# Redesigning a nanobody against a parvovirus VP1-like protein

The target is a parvovirus coat protein VP1-like protein from Paraliobacillus: MPCYPGYRYCGPDCSGPGTPVNRLDAICIEHDACYRRYGQKVCDDIFLRQTSRLANQPNKIGRDARFMNRVIGNKRNRY

The starting nanobody, numbered sequentially along its chain: QVQLQESGGGLVQAGGSLRLSCTASGRTSNIYSMGWFRQAPGKEREFVATVYWLTGFTDYADSVKGRFTISRDNAKNTVYLQMNSLKPEDTAVYYCAAEAITSSGNPVLYDYWGQGTQVTVSS

The predicted pose of the binder on its target:
Amino acid sequence: MPCYPGYRYCGPDCSGPGTPVNRLDAICIEHDACYRRYGQKVCDDIFLRQTSRLANQPNKIGRDARFMNRVIGNKRNRY
Amino acid sequence: QVQLQESGGGLVQAGGSLRLSCTASGRTSNIYSMGWFRQAPGKEREFVATVYWLTGFTDYADSVKGRFTISRDNAKNTVYLQMNSLKPEDTAVYYCAAEAITSSGNPVLYDYWGQGTQVTVSS
């Protein structure tokens, strides 16, 4: 699956290249790197925490953070 | 546990510069991020800057972009905040903050905070 629209690192099989486009994209690239070292469970917990902090913003980043929070939250429920 | 030690605060005139340092000690092998928050009297603590440890990517509050630069020295578990073009509204207690993952049984993320260092910018 391609990157989510407007992102370089957010989305399934989405790994750049280039500089992350915004704060949420930076969270996504760090999450990708986290998987390689710590595995999915702890890294998804971190991702949920970080996107929850952004989710209340009344802008595109806030809406996208809520969306990605739901996606990862649903995935984590299957562990 | 992780302990954080700040240094570099002080009094400076508007337009001036300061450099803050924060060194992490203790169980530092799993630092996820380090950065800075600040709190002015009567205001809520606000985000200033962070650096992510795995990627090196940095992030800044809009109010400091172009004026502040965060950098890191992974070998010393230290972050620096270079503050240029300081304004009176930058006056605050600056707190070093870190997020770190425990490596015991169920790894979880913990927040750690320094004691804070005062930055005062006079007009």

Every structure and outcome here is a computed prediction, untested by experiment.

## Step 1: Y32M, L54F, L109F

The binder's Y32 (CDR1) and L54 (CDR2) both touch the target's E30 and C34, while L109 (CDR3) rests against its I46 and R49. After these substitutions, the binder is predicted to lose affinity relative to the starting design, which remains the baseline. No reliable complex emerges, though a rigid phenylalanine may fit poorly where leucine sat.

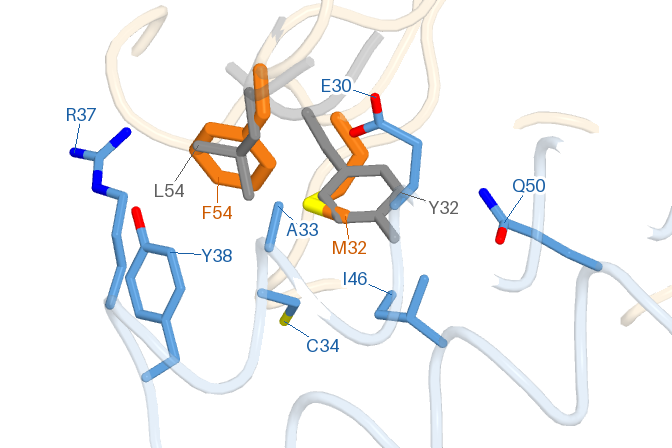
L54F and Y32M near the target's E30, C34 and I46, with old side chains gray, new ones orange and target residues blue. Throughout, dashed lines are the polar contacts of just the one model drawn; only those that persist from model to model count as bonds in the text.

## Step 2: S104R, G105R, P107L

In CDR3, S104 and G105 have no consistent contacts, and P107 leans on the target's V42. The predicted effect on binding is an improvement, making this the new baseline.

The nanobody shifts: R104 forms a backbone hydrogen bond with the target's R49, Y32 gains bonds to the target's backbone, and S29 and N30 let go. L107 only grazes the surface, and R105 lies against the like-charged target residue R76, so the benefit may come from the repositioning.

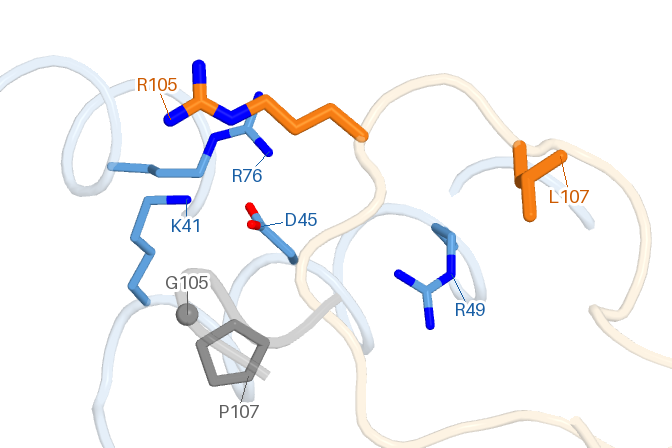
G105R and P107L near the target's D45, R49 and R76, with the old binder overlaid on the new pose.

## Step 3: S33I, F57L, Y110L

The binder's S33 brushes the target's Q50, F57 lies against its P20 and I29, and Y110 against its R53. This variant is expected to bind far less tightly than the baseline and is dropped. It has no dependable placement; crowding at position 33 or the lost ring beside R53 could contribute.

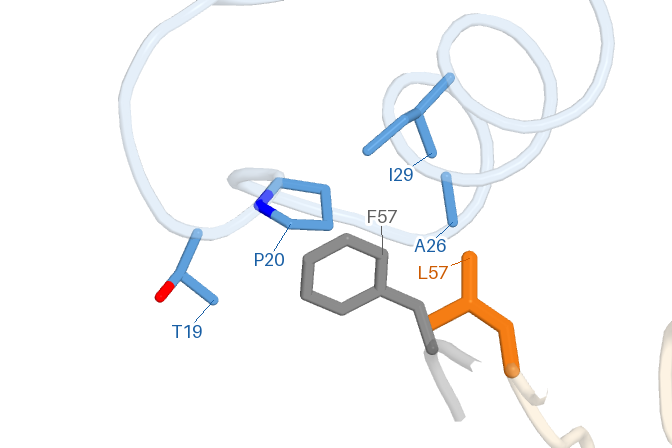
F57L near the target's P20, A26 and I29.

## Step 4: D59K, I101V, R104Q

D59 in CDR2 forms a salt bridge with the target's R23. In CDR3, I101 touches the target's Y38 and I46, and R104 makes its backbone bond to R49. With these substitutions, predicted affinity falls sharply, and the baseline stands. The binding mode is unresolved, but lysine at 59 would turn attraction to R23 into repulsion.

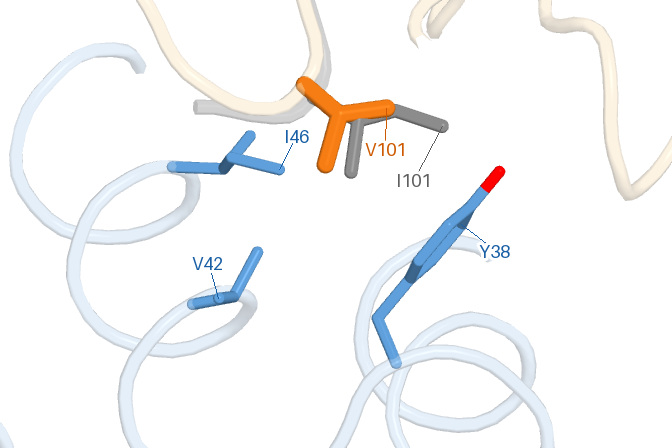
I101V near the target's Y38, V42 and I46.

## Step 5: S103R, V108T, L109S

The binder's S103 skims the target's K41, V42, D45 and R49, while V108 and L109 make backbone hydrogen bonds with its R53. What this variant does to modelled binding is improve it, so it becomes the baseline.

R103 lies along the target's K41 and V42 and forms a salt bridge with D45. S109 keeps the backbone bond, while T108 loses it. The new charge pair is a plausible explanation, although it is not tested alone.

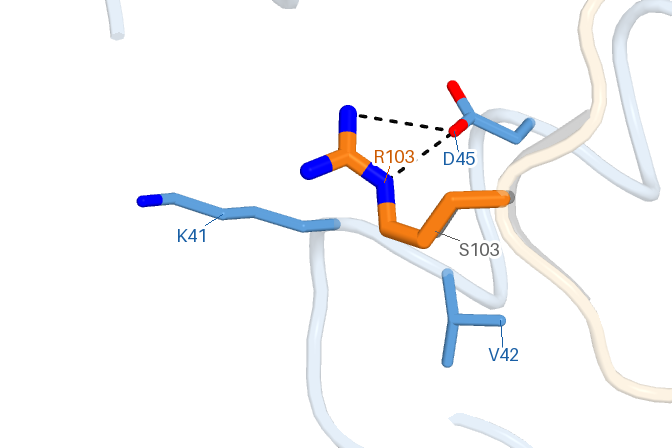
S103R beside the target's K41, V42 and D45.

## Step 6: Y32F, L54I, F57I

The binder's Y32 touches the target's E30, C34 and I46 and hydrogen-bonds to the backbone at E30 and H31. L54 covers E30, A33 and C34, and F57 covers P20 and I29. The variant should, by prediction, bind about as well as the baseline, which is retained.

F32 lacks the hydroxyl and its bonds, and the binder's W53 loses a backbone bond. Yet all three replacements preserve the packing, and I54 also reaches the target's Y38. Nonpolar coverage seems to matter more here than exact identity.

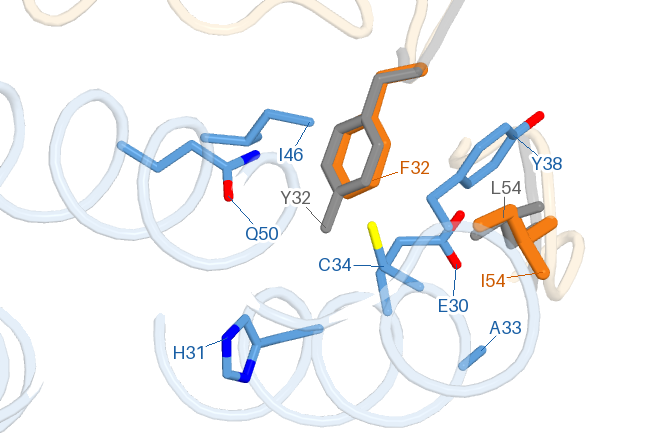
L54I and Y32F near the target's E30, H31, C34 and Y38.

## Step 7: D59G, L107F, S109R

The binder's D59 pairs with the target's R23, L107 rests on its R49, and S109 bonds through the backbone to its R53. After these changes, the binder shows a large computed loss in affinity, and the baseline holds. The complex is too uncertain to inspect, but G59 cannot form the salt bridge, and R109 would add positive charge near R53.

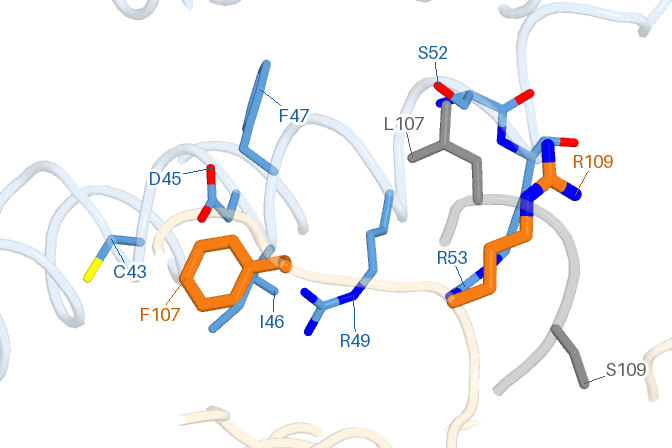
L107F and S109R near the target's R49 and R53, overlaid on the baseline pose.

## Step 8: S33R, E99M, S109G

E99 in CDR3 forms salt bridges with the target's R49 and R53. The binder's S33 lightly contacts Q50, and S109 bonds to R53. The predicted effect is to weaken binding greatly, so nothing carries forward. No clear pose appears. Removing an acid and adding an arginine probably suits this basic patch poorly.

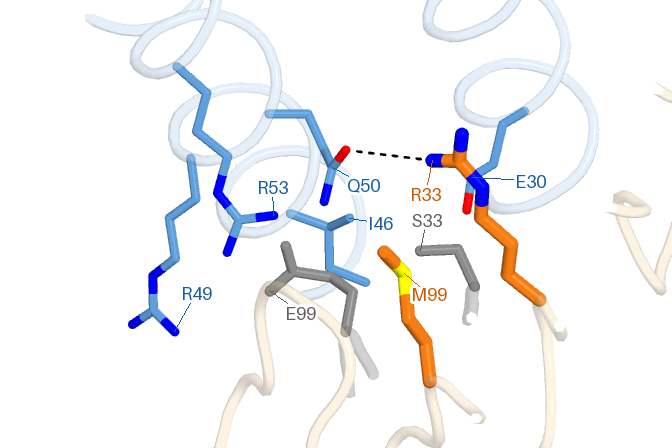
E99M and S33R near the target's R49, Q50 and R53.

## Step 9: S33G, F57Y, I101L

The binder's S33 sits at the edge of the target's Q50, F57 covers its P20 and I29, and I101 meets its Y38 and V42. This variant is expected to bind more tightly and takes over as the baseline.

Y57 and L101 keep the same partners, and G33 has no lasting contact. Elsewhere, the binder's Y32 trades its bonds to the target backbone for one to E30's side chain, Y52 reaches I27, and Y60 gains a backbone bond with R23 as F47 leaves it. A subtle resettling may explain the gain.

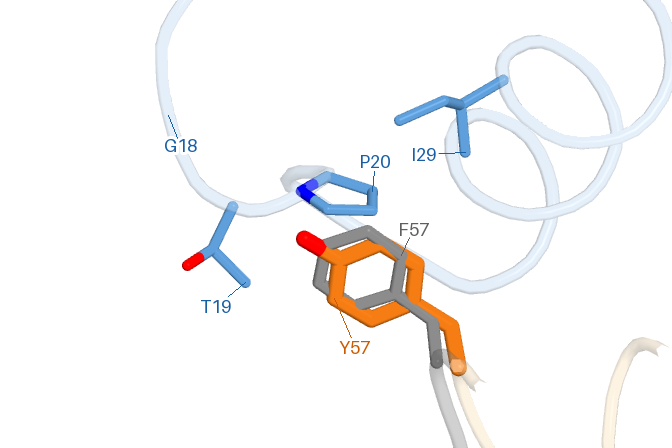
F57Y beside the target's G18, P20 and I29.

## Step 10: Y52H, D59N, T102N

The binder's Y52 lies across the target's A26, I27 and E30, D59 pairs with R23, and T102 makes a backbone bond with R49. After the substitutions, predicted affinity is far below that of the baseline, which stays. No trustworthy structure results, but histidine offers less nonpolar surface, and asparagine lacks the charge that complements R23.

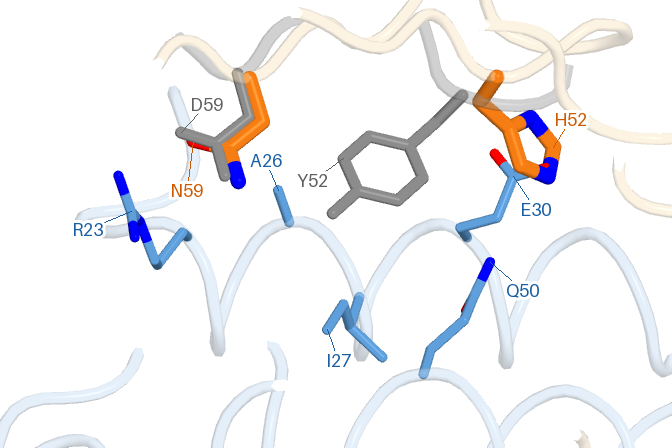
Y52H and D59N near the target's R23, A26 and I27, overlaid on the baseline pose.

## Step 11: T55L, Y57Q, L107Q

The binder's T55 hydrogen-bonds to the target's E30 through both side chain and backbone. Y57 covers the target's P20 and I29, and L107 its L48 and R49. What these changes do to predicted binding is reduce it greatly, and they are discarded.

L55 loses the side-chain bond to E30, as does the binder's Y32, and Q107 no longer reaches L48. New contacts, including a backbone bond between Q57 and E30, apparently fail to compensate.

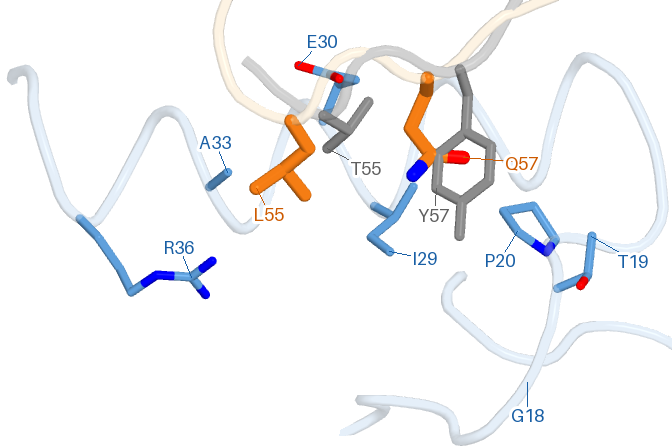
T55L and Y57Q near the target's P20, I29 and E30.

## Step 12: L54F, E99D, L107A

The binder's L54 nestles among the target's E30, A33, C34 and Y38, E99 bridges R49 and R53, and L107 touches L48 and R49. The variant should bind far more weakly in the model, leaving the baseline in place. Its orientation is uncertain. Aspartate keeps the charge but may lack the reach, while F54 may crowd its site and A107 gives up packing.

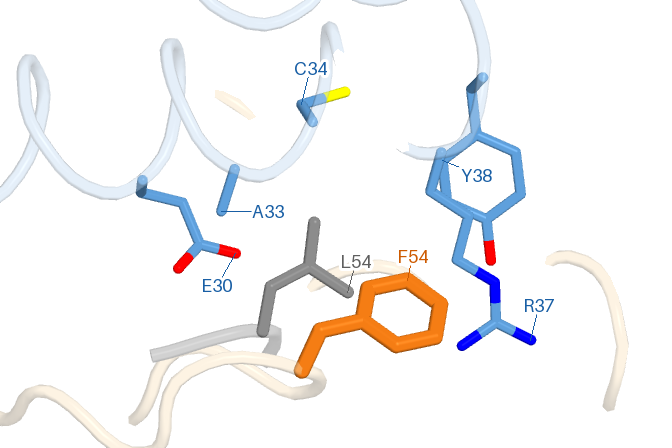
L54F near the target's E30, A33, C34 and Y38, overlaid on the baseline pose.

## Step 13: Y52H, L54I, Y57R

These CDR2 residues cover the target's A26 and I27 (Y52), A33 and C34 (L54), and P20 and I29 (Y57). After the changes, the binder suffers a large predicted loss in affinity and is set aside. It finds no convincing pose. Since I54 was tolerated in step 6, the more polar H52 and R57 are likelier causes.

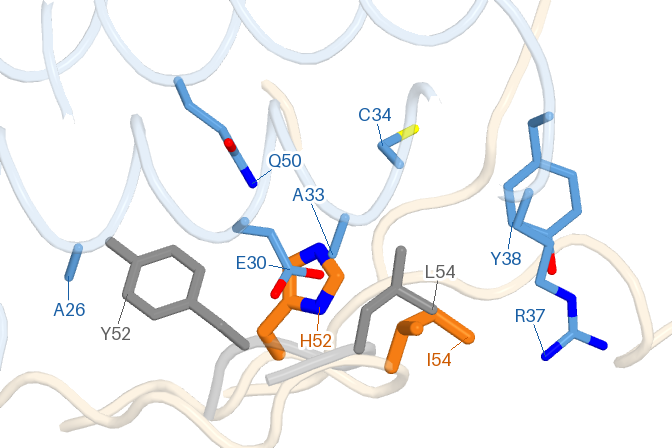
Y52H and L54I near the target's A26, E30 and C34, overlaid on the baseline pose.

## Step 14: Y32K, E99Y, Y110M

The binder's Y32 bonds to the target's E30 and touches C34 and I46, E99 pairs with R49 and R53, and Y110 leans on R53. The computed effect is a steep reduction in binding, so the baseline continues. No credible complex forms in the model, possibly because E99's charge and both original aromatic rings are gone.

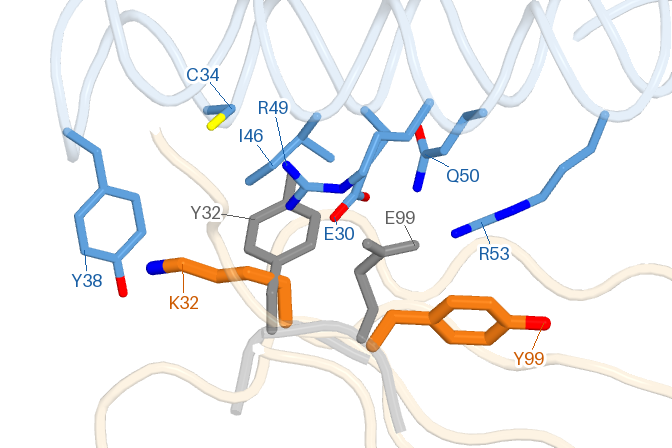
Y32K and E99Y near the target's E30, I46, R49 and R53, overlaid on the baseline pose.

## Step 15: G33S, R103P, T108V

The binder's G33 has no regular partner, R103 forms a salt bridge with the target's D45, and T108 just reaches its R53. This variant is expected to bind much less tightly and is not kept.

P103 touches the target's R49 instead of D45, and the binder's D59 loses its salt bridge too, although V108 regains a backbone bond with R53. Earlier baselines carried S33 and V108, so suspicion falls mainly on the proline.

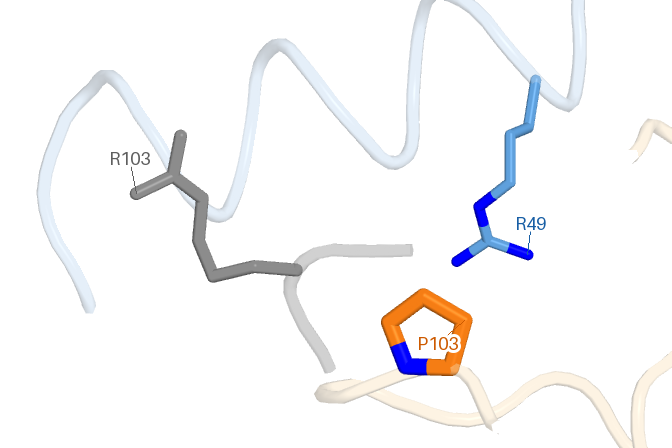
R103P beside the target's R49, with the old binder overlaid on the new pose.

## Step 16: Y52F, T55N, L107I

The binder's Y52 covers the target's A26, I27 and E30, T55 touches I29 and bonds to E30, and L107 meets L48 and R49. After these substitutions, predicted affinity drops far below the baseline, which is unchanged.

F52 keeps its partners. N55 still bonds to E30 but leaves I29, and I107 trades the target's L48 for S52. The binder's Y32 and Y60 also lose hydrogen bonds. These modest changes do not fully explain so large a drop.

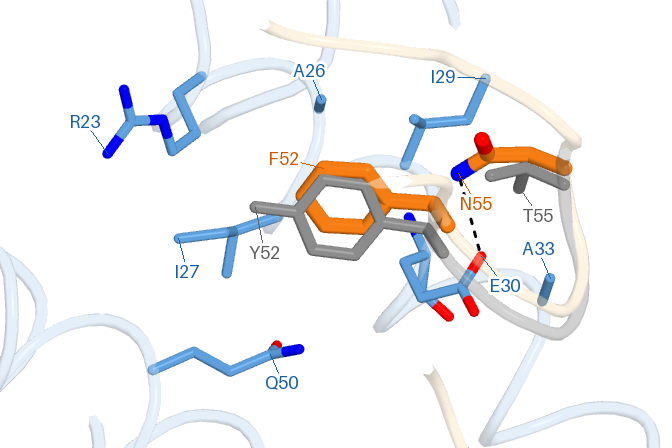
Y52F and T55N near the target's A26, I27, I29 and E30.

## The final design

The best design comes from step 9 and carries S33G, F57Y, I101L, S103R, S104R, G105R, P107L, V108T and L109S. It is predicted to bind far better than the start, with moderate confidence in the modelled interface.

Final sequence: QVQLQESGGGLVQAGGSLRLSCTASGRTSNIYGMGWFRQAPGKEREFVATVYWLTGYTDYADSVKGRFTISRDNAKNTVYLQMNSLKPEDTAVYYCAAEALTRRRNLTSYDYWGQGTQVTVSS

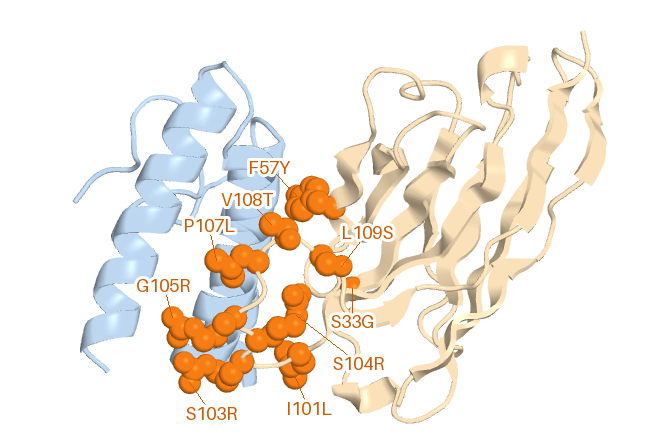
The final complex, with the target pale blue, the binder pale orange and the changed side chains as orange spheres.

## What this target wants

The predictions favor matched charges: the binder's D59 against the target's R23, E99 against R49 and R53, and R103 against D45. Every variant replacing one of these fares far worse, though always alongside other substitutions.

They also favor nonpolar coverage of the target's helical face, with aromatic rings at binder positions 32 and 52, leucine or isoleucine at 54, a sizeable hydrophobic group at 57, and leucine at 101 and 107. The binder's T55 and Y32 add hydrogen bonds to the target's E30, while CDR3 makes backbone bonds with R49 and R53, and Y110 rests on the latter.

On this evidence, avoid bulk at binder position 33, phenylalanine at 54, strongly polar replacements at 52 or 57, and any shortening or neutralizing of the acids that face the target's arginines.